# Fitting a nanobody to a bacterial TusA family sulfurtransferase

A proline on a strand of the target, a bacterial TusA family sulfurtransferase, was the landmark of this site, with a tyrosine, an arginine and a tryptophan of the nanobody framework gathered around it. All structures and binding effects described here were computed, not measured.

Target sequence: MSGSIKPNFFLDISSDFCPMTFVKTKLQLQKMASGEILEVKLSEGEPLESVPENVELDGHKIISIKPNGNDSRVLIKKA

Starting nanobody: QVQLQESGGGLVQPGGSLRLSCAASGTMTPFKSGGWYRQAPGKERELVASIQSSEKQFYAESVEGRFTISRDNVKNTLYLQMNSLKPEDTAMYYCRDPDSHSWGQGTQVTVSS

Computed backbone of the complex, before any changes:
């Protein structure tokens, strides 16, 4: 799965803080159709703790989390 | 500044178990959160398991139910218990301390009959 999936959408929230990190992610996911893939670039600190958890609570699937320097690239499949 | 050293890798048969350890040393308190990543040949490094500052845990789907992350804040050590190992788990495993931006040098896990 890693490295071969191309996201349909990209969101860079690496400069954002809670709660805007999840708010922006949720708003982007709401615009997407079921099965589409979102790549999110986010800071490794608190955003990497809270965004994947909240995305899963909303019913979406985390495909992978890959490091990108001190940020991370999170691939999310819209439910 | 934190230095990380992984250990516990090795060669194991399918269905076997290994316990990885990541010992932290240095001037900063390690593992407020922590993660184990892996990189198979020709693949990107990816998160396998993480433990958050809140004690909540995340696992990649491919390892859910088989791997368990834990930490010991007295010993400054992060652990990964790997059960029911599969050939697909073969990779170099790396420990990450996000706050210090530190990586370990890696420990090889090879699952082969």
């Amino acid at each position: 799965m890693s490295g071969s999936i191309k996201p349909n959408f990209f969101l860079d929230i690496s400069s954002d803080f809670c709660p805007m990190t999840f708010v922006k992610t949720k708003l982007q996911l709401q615009k997407m159709a079921s099965g589409e893939i979102l790549e999110v670039k986010l800071s490794e600190g608190e955003p990497l703790e809270s965004v994947p958890e909240n995305v899963e609570l909303d019913g979406h699937k985390i495909i992978s989390i890959k490091p990108n320097g001190n940020d991370s690239r999170v691939l999310i499949k819209k439910a | 500044q934190v230095q990380l050293q992984e250990s516990g890798g090795g060669l194991v048969q399918p269905g076997g178990s290994l316990r990885l350890s990541c010992a932290a040393s240095g001037t900063m308190t390690p593992f407020k959160s922590g993660g184990w990543y892996r990189q198979a040949p020709g693949k990107e490094r990816e998160l396998v398991a993480s433990i958050q500052s809140s004690e909540k845990q995340f696992y990649a789907e491919s390892v859910e139910g088989r791997f368990t992350i834990s930490r010991d804040n007295v010993k400054n050590t992060l652990y990964l218990q790997m059960n029911s190992l599969k050939p697909e788990d073969t990779a170099m495993y790396y420990c990450r301390d996000p706050d210090s931006h530190s990586w370990g040098q890696g420990t090889q896990v090879t699952v082969s009959s």

Numbering runs sequentially along each chain, not by an antibody scheme. The proline was target Pro67, and its partners were binder Tyr37, Arg45 and Trp103. Binder Leu47 made a backbone hydrogen bond with target Ile65, while salt bridges joined binder Glu44 to target Lys66 and Arg73, and binder Glu61 to target Lys61. CDR2 faced an acidic helical stretch, and CDR3 met loops carrying the target's own Glu44 and Asn70.

## The loops across the helix and strand

The first mutant changed binder serine 33 to aspartate and phenylalanine 58 to serine. Ser33 in CDR1 had grazed target Glu49, and Phe58 in CDR2 had rested on target Ile62 and Ile65. The pair was predicted to be strongly deleterious, and no reliable binding mode emerged. Uncovering the isoleucines and putting an acid near a glutamate were both plausible costs.

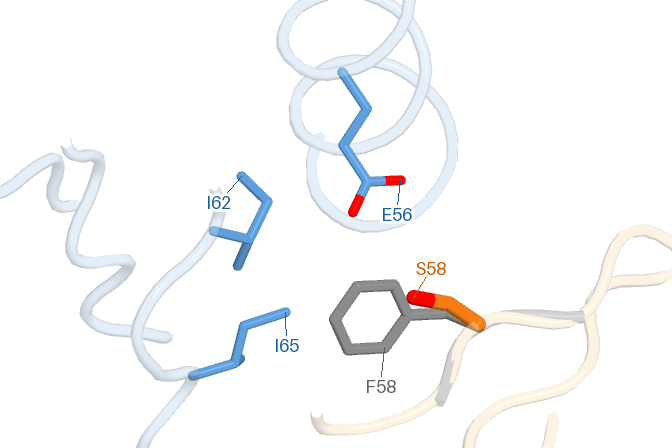
Binder phenylalanine 58 to serine near target Glu56, Ile62 and Ile65, with the old side chain gray, the new one orange and target residues blue. These views use one predicted model apiece and draw its polar contacts as dashes; a bond that most other predictions lack is treated as absent in the text.

Binder lysine 56 to aspartate came with histidine 101 to leucine. Lys56 had formed a salt bridge with target Glu53, and His101 a hydrogen bond with target Asn70. These substitutions were expected to hurt badly, leaving the nanobody's placement uncertain. Aspartate may have been repelled by the acidic helix, and a leucine side chain cannot hydrogen bond.

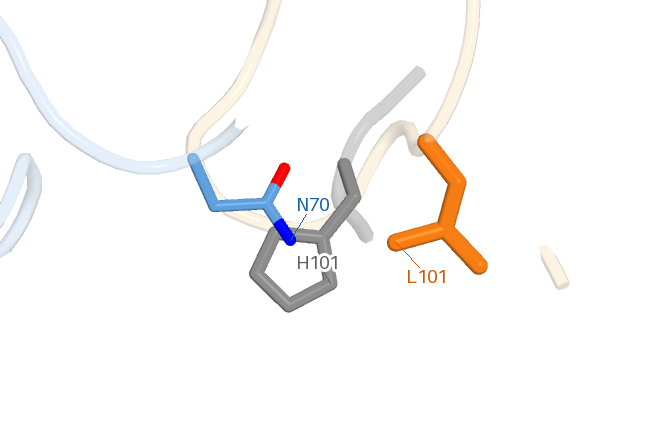
Binder histidine 101 to leucine beside target Asn70.

Next came binder serine 33 to threonine, at the edge of target Glu49, and arginine 96 to threonine. Arg96 had linked CDR3 to target Glu44 by a salt bridge and to Asn70 by a hydrogen bond. The prediction was strongly deleterious, with no dependable complex. A short, uncharged threonine probably could not stand in for the arginine.

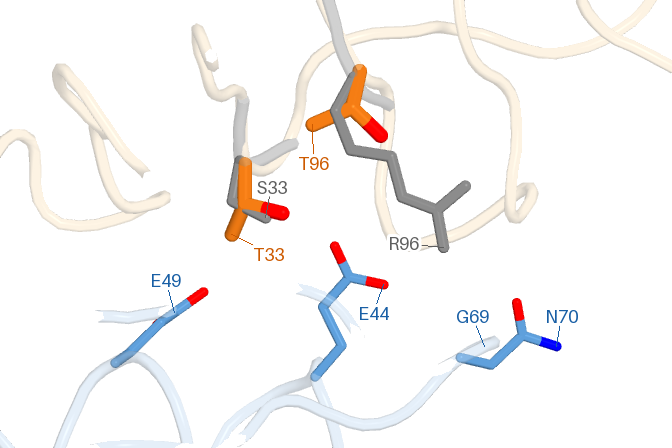
Binder arginine 96 to threonine and serine 33 to threonine, with target Glu44, Glu49, Gly69 and Asn70.

Another mutant combined binder serine 33 to glycine, again by target Glu49, with proline 98 to aspartate, where the ring had lain against target Glu44. It was expected to hurt greatly, and its orientation was unresolved. Repulsion between the new aspartate and target Glu44 was a possible cause, as was extra flexibility in both loops.

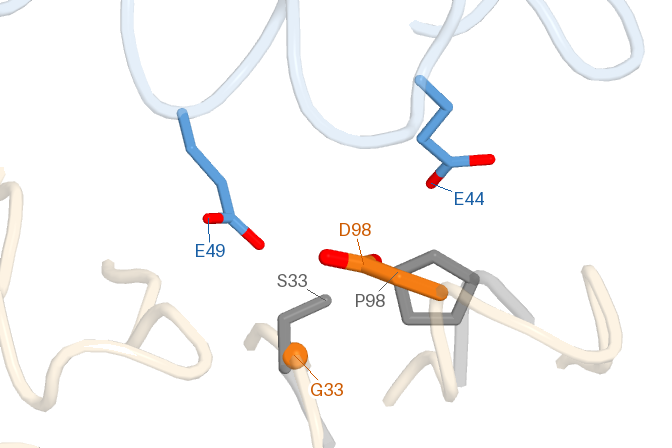
Binder proline 98 to aspartate and serine 33 to glycine, with target Glu44 and Glu49.

Binder lysine 56 to tyrosine and proline 98 to arginine replaced residues that had touched target Glu53 and Glu44, respectively. Together they were predicted to be highly deleterious, and no trustworthy arrangement was found. Tyrosine could not keep the salt bridge, and arginine may have fitted poorly despite its complementary charge. The starting design remained the running best.

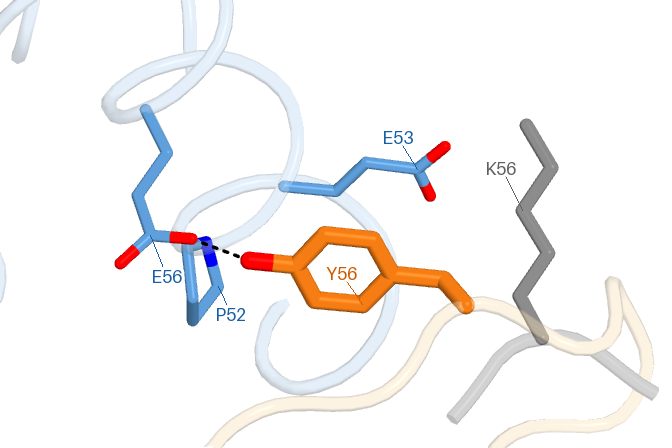
Binder lysine 56 to tyrosine near target Pro52, Glu53 and Glu56.

## CDR2 at the start of the helix

Within CDR2, glutamine 52 to tryptophan was paired with serine 54 to arginine. Gln52 had leaned on target Glu49 and hydrogen bonded to its backbone, while Ser54 had no lasting partner. This mutant was predicted to be beneficial and became the running best. Trp52 lay against both Leu48 and Glu49 of the target, plausibly burying more nonpolar surface. Arg54 made no stable contact but may have suited the acidic surroundings, so neither substitution could take sole credit.

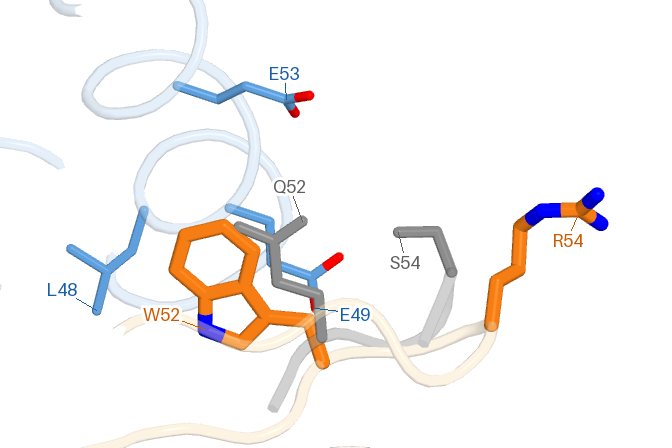
Binder glutamine 52 to tryptophan and serine 54 to arginine, with target Leu48, Glu49 and Glu53.

## The strand face and the flanking glutamates

With Trp52 and Arg54 carried forward, binder phenylalanine 58 to tryptophan was tried alongside histidine 101 to glutamate. The old residues had contacted target Ile65 and Asn70, respectively. The combination was expected to hurt severely and gave no convincing complex. The larger ring may have crowded the strand, and the glutamate brought negative charge toward target Glu44.

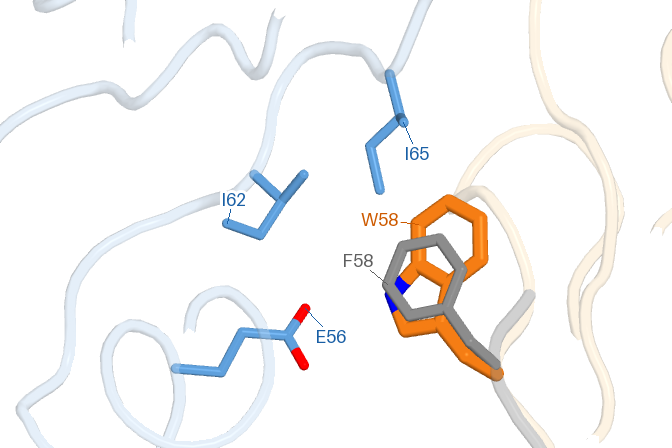
Binder phenylalanine 58 to tryptophan near target Glu56, Ile62 and Ile65.

Binder tryptophan 52 to leucine and phenylalanine 58 to valine exchanged the ring on target Leu48 and Glu49 and the ring on target Ile65. The effect was predicted to be strongly deleterious, with the binding geometry left in doubt. Both replacements were hydrophobic, which suggested that reach or flat shape mattered at one position or both.

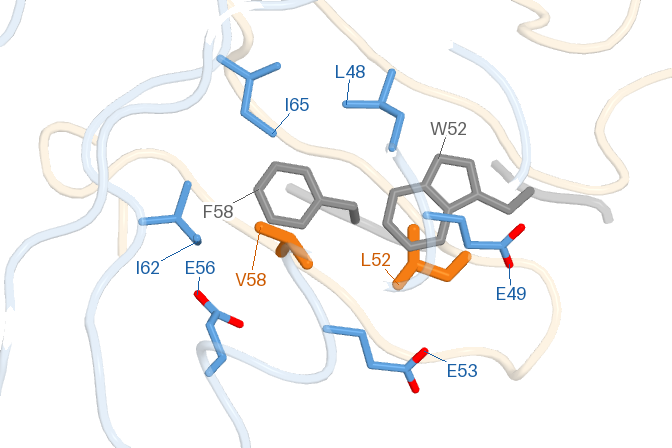
Binder tryptophan 52 to leucine and phenylalanine 58 to valine, with target Leu48, Glu49, Ile62 and Ile65.

The next mutant took binder serine 53 to leucine and arginine 96 to lysine. In the running best, Ser53 hydrogen bonded to target Glu49, and Arg96 engaged target Glu44 and Asn70. The pair was expected to hurt a great deal. Leu53 only brushed Glu49, Lys96 kept the salt bridge but lost Asn70, and binder Pro98 came away from target Glu44. Conserving charge was apparently insufficient to preserve the CDR3 contacts.

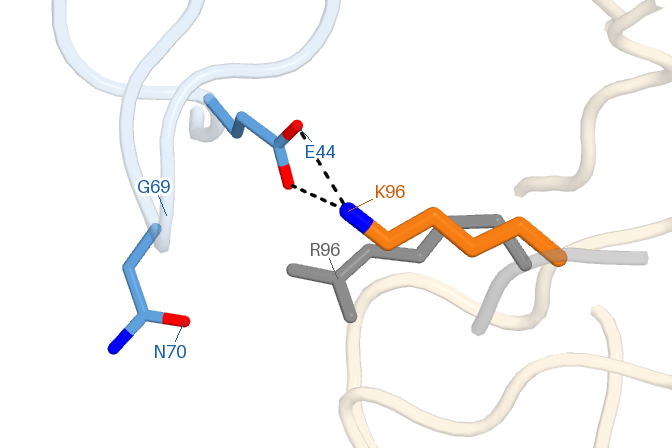
Binder arginine 96 to lysine near target Glu44, Gly69 and Asn70.

Binder phenylalanine 58 to asparagine and arginine 96 to tyrosine altered the contact with target Ile65 and the links to target Glu44 and Asn70. A strongly deleterious effect was predicted, and the nanobody could not be placed reliably. Losing a ring on the strand and a charge by the loops may have loosened both regions.

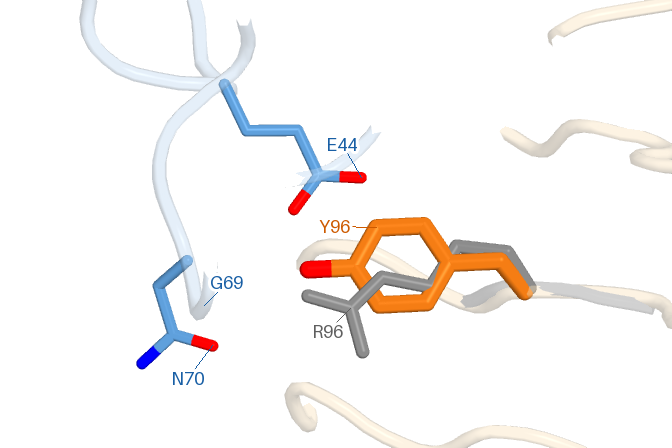
Binder arginine 96 to tyrosine near target Glu44, Gly69 and Asn70.

Binder arginine 96 to lysine then returned with serine 53 to asparagine, again changing the partners of target Glu44, Asn70 and Glu49. This was predicted to be deleterious. Asn53 found no regular partner, Lys96 retained only the salt bridge, and binder Pro98 again lost its packing. The penalty was milder than with Leu53, perhaps because a polar residue sat more comfortably near Glu49.

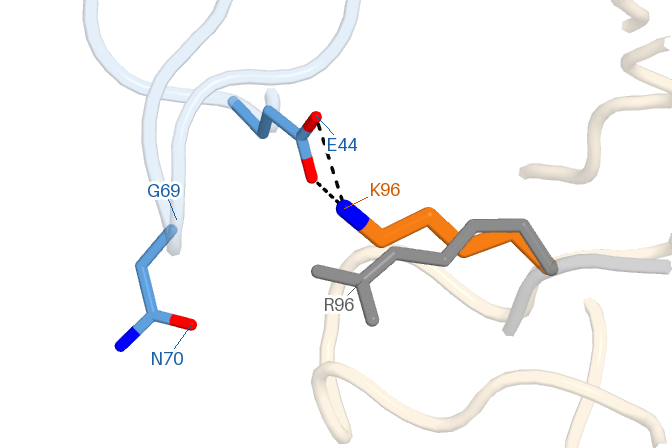
Binder arginine 96 to lysine, shown with target Glu44, Gly69 and Asn70.

Binder phenylalanine 58 to tryptophan, at target Ile65, was also combined with histidine 101 to glycine, at target Asn70. The mutant was expected to hurt badly and had no well-defined binding mode. The tryptophan was again a suspect, but both mutants carrying it also lacked His101, so the causes could not be separated.

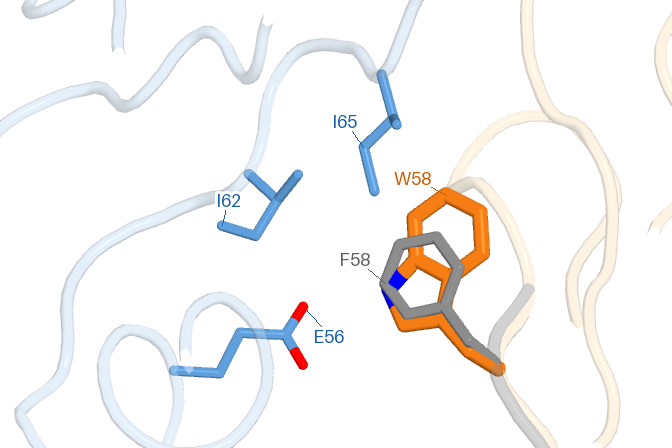
Binder phenylalanine 58 to tryptophan, shown with target Glu56, Ile62 and Ile65.

Binder serine 53 to alanine and lysine 56 to tyrosine changed the hydrogen bond partner of target Glu49 and the salt bridge partner of target Glu53. They were predicted to be highly deleterious, with no credible complex to inspect. CDR2 may have given up too much polar complementarity to the helix at once.

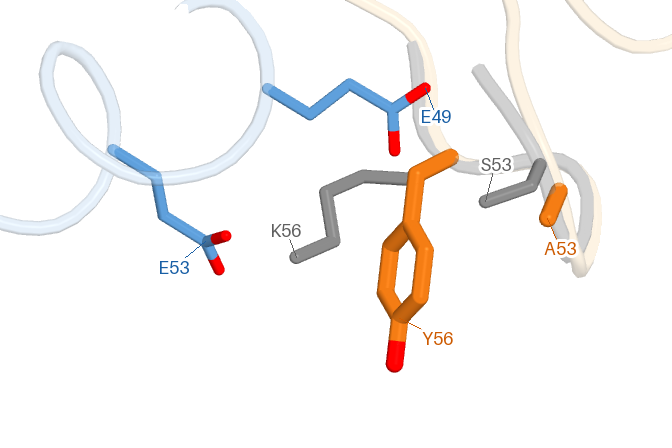
Binder lysine 56 to tyrosine and serine 53 to alanine, with target Glu49 and Glu53.

Next, binder phenylalanine 58 to tyrosine added a hydroxyl to the ring on target Ile65, while arginine 96 to methionine replaced the partner of target Glu44 and Asn70. The two were expected to hurt greatly, and the geometry was uncertain. Methionine offered length without charge, which could have explained the result whether or not tyrosine was tolerated.

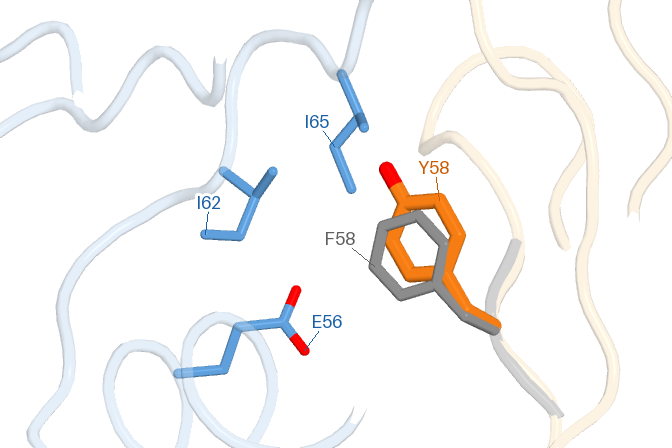
Binder phenylalanine 58 to tyrosine near target Glu56, Ile62 and Ile65.

## The prolines of CDR1 and CDR3

Binder proline 30 to serine was tested with proline 98 to isoleucine. Pro30 had no persistent contact, whereas Pro98 sat against target Glu44. The mutant was expected to help, and both substitutions joined the running best.

Ser30 also lacked a partner, and Ile98 only skimmed target Glu44. Elsewhere, binder Lys56 gained packing and a salt bridge with target Glu49, and binder Phe58 reached target Pro52. Hydrogen bonds were lost from binder Ser53 to target Glu49 and from binder Arg96 and His101 to target Asn70. Replacing the prolines may have let the loops settle differently, though this mixed exchange did not clearly explain the gain.

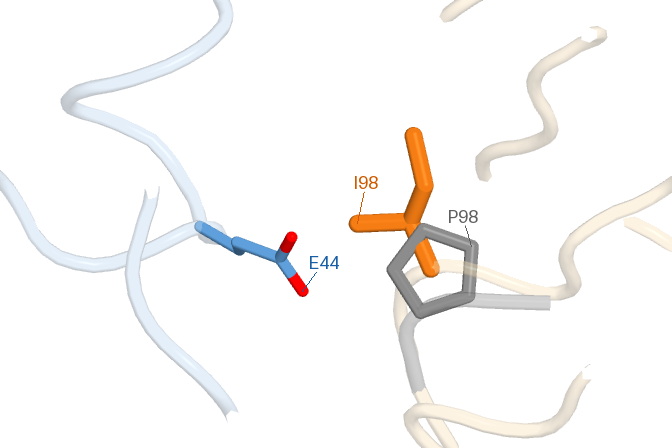
Binder proline 98 to isoleucine beside target Glu44.

## CDR2 along the acidic helix

On that background came binder serine 53 to lysine and phenylalanine 58 to histidine. Ser53 now had no regular partner, and Phe58 touched target Pro52, Ile62 and Ile65. Predicted to be beneficial, this mutant became the running best. His58 traded those nonpolar contacts for packing and a hydrogen bond with target Glu56, plausibly because it offered a flat ring that could also donate to an acid. Lys53 made no consistent contact, but its charge may have contributed from a distance.

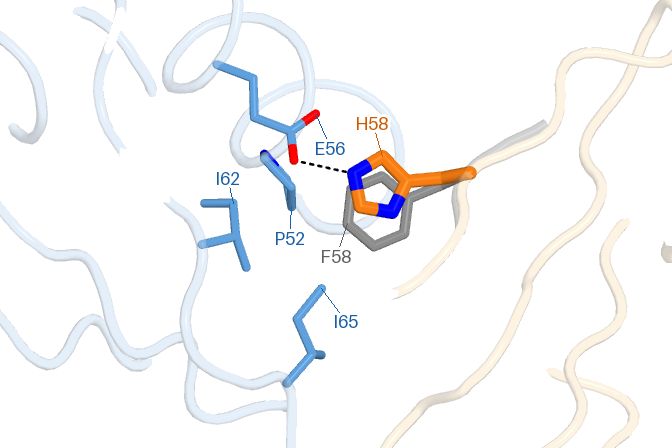
Binder phenylalanine 58 to histidine among target Pro52, Glu56, Ile62 and Ile65.

Binder lysine 32 to histidine and lysine 56 to asparagine followed. Lys32 had no stable contact, while Lys56 formed salt bridges with target Glu49 and Glu53. The pair was predicted to be roughly neutral and was not kept. Asn56 lay against Glu49 and hydrogen bonded to it, while binder His58 lost target Glu56. The new bond may have offered some compensation, but the contacts alone did not explain the even result.

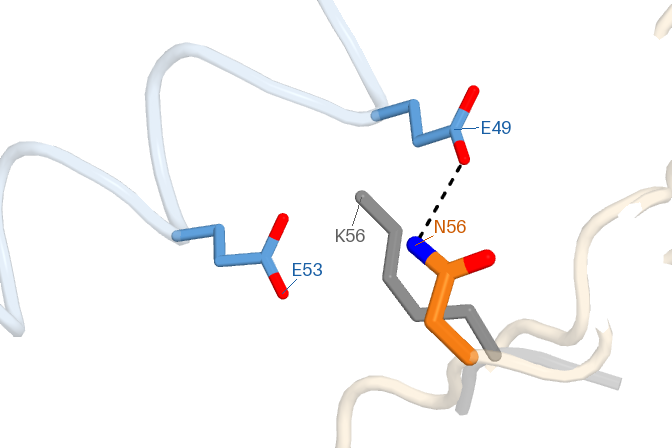
Binder lysine 56 to asparagine near target Glu49 and Glu53.

## CDR3 between the helix and the target loops

Binder lysine 56 to asparagine, at target Glu49 and Glu53, was next paired with aspartate 99 to arginine, at a position without a regular partner. This was expected to hurt severely. The nanobody shifted, with Arg99 forming a salt bridge to Glu49, binder Ser33 hydrogen bonding to the same residue, and Asn56 resting on Glu53. Binder Trp52 left target Leu48 and Glu49 for Pro52, and binder Glu61 lost target Lys61. Since Asn56 had been tolerated alongside His32, Arg99 was the likelier cause.

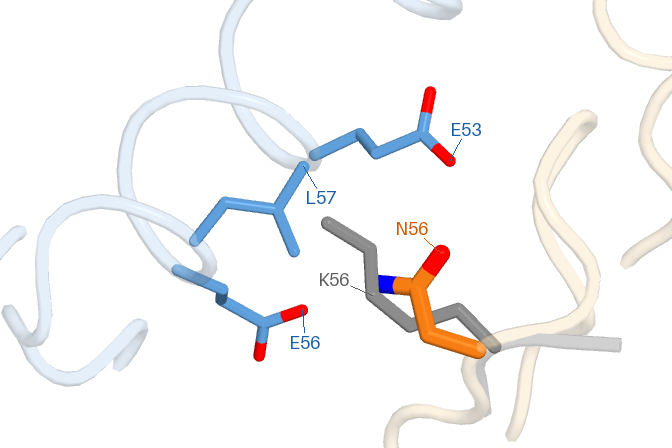
Binder lysine 56 to asparagine with target Glu53, Glu56 and Leu57.

Binder aspartate 99 to arginine was also combined with histidine 101 to alanine. Asp99 had no lasting contact, while His101 had hydrogen bonded to target Glu44 and leaned on Asn70. The prediction was strongly deleterious, and the nanobody moved again. Binder Arg99 and Ser33 engaged target Glu49, binder Glu46 met target Lys66, and Ala101 scarcely reached target Glu44. Binder Trp52 lost target Leu48, and Lys56 lost its packing on Glu49 and its bridge to Glu53. In both Arg99 mutants, the new salt bridge seemed to pull the interface out of register.

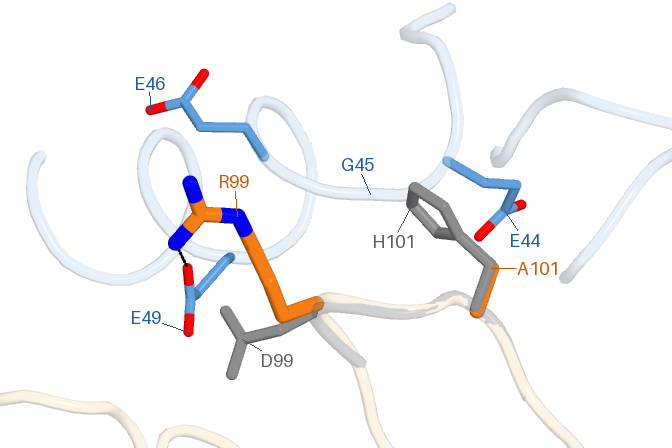
Binder histidine 101 to alanine and aspartate 99 to arginine, with target Glu44, Gly45, Glu46 and Glu49.

## The whole interface

The best design overall: QVQLQESGGGLVQPGGSLRLSCAASGTMTSFKSGGWYRQAPGKERELVASIWKREKQHYAESVEGRFTISRDNVKNTLYLQMNSLKPEDTAMYYCRDIDSHSWGQGTQVTVSS

It carried proline 30 to serine, glutamine 52 to tryptophan, serine 53 to lysine, serine 54 to arginine, phenylalanine 58 to histidine and proline 98 to isoleucine. Together these were predicted to be strongly beneficial relative to the start, and the interface was modelled with confidence.

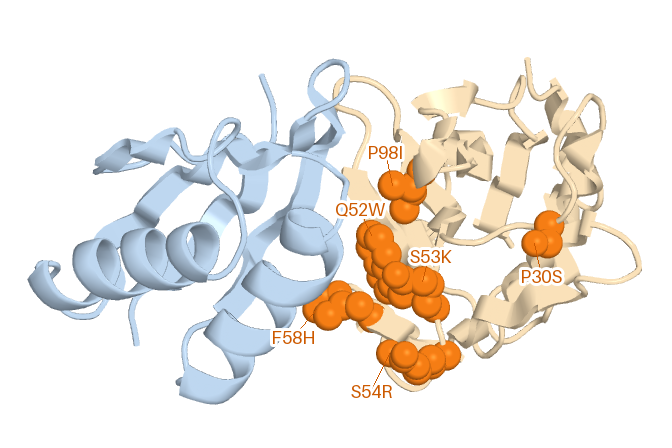
The final complex, with the target pale blue, the binder pale orange and side chains that differ from the start as orange spheres.

The favored design kept its framework contacts, which were never varied: binder Tyr37, Arg45 and Trp103 around target Pro67, Leu47 along target Ile65, and glutamates facing the basic strand residues. At the helix, the predictions favored a large aromatic at binder 52 against target Leu48 and Glu49, a hydrogen bond donor such as lysine at binder 56 for target Glu49 and Glu53, and histidine at binder 58 facing target Glu56. Positive side chains were accommodated at binder 53 and 54. In CDR3, they favored Arg96, which ended up bonded to target Glu44 and the Gly69 backbone, His101 beside target Glu44 and Asn70, and a nonpolar residue at 98.

The predictions went against mutants that put acids near the target's glutamates, replaced binder Arg96 or His101, or added arginine at binder 99, so positive charge was no universal remedy. Because every mutant carried two substitutions, these preferences for single positions remained inferences.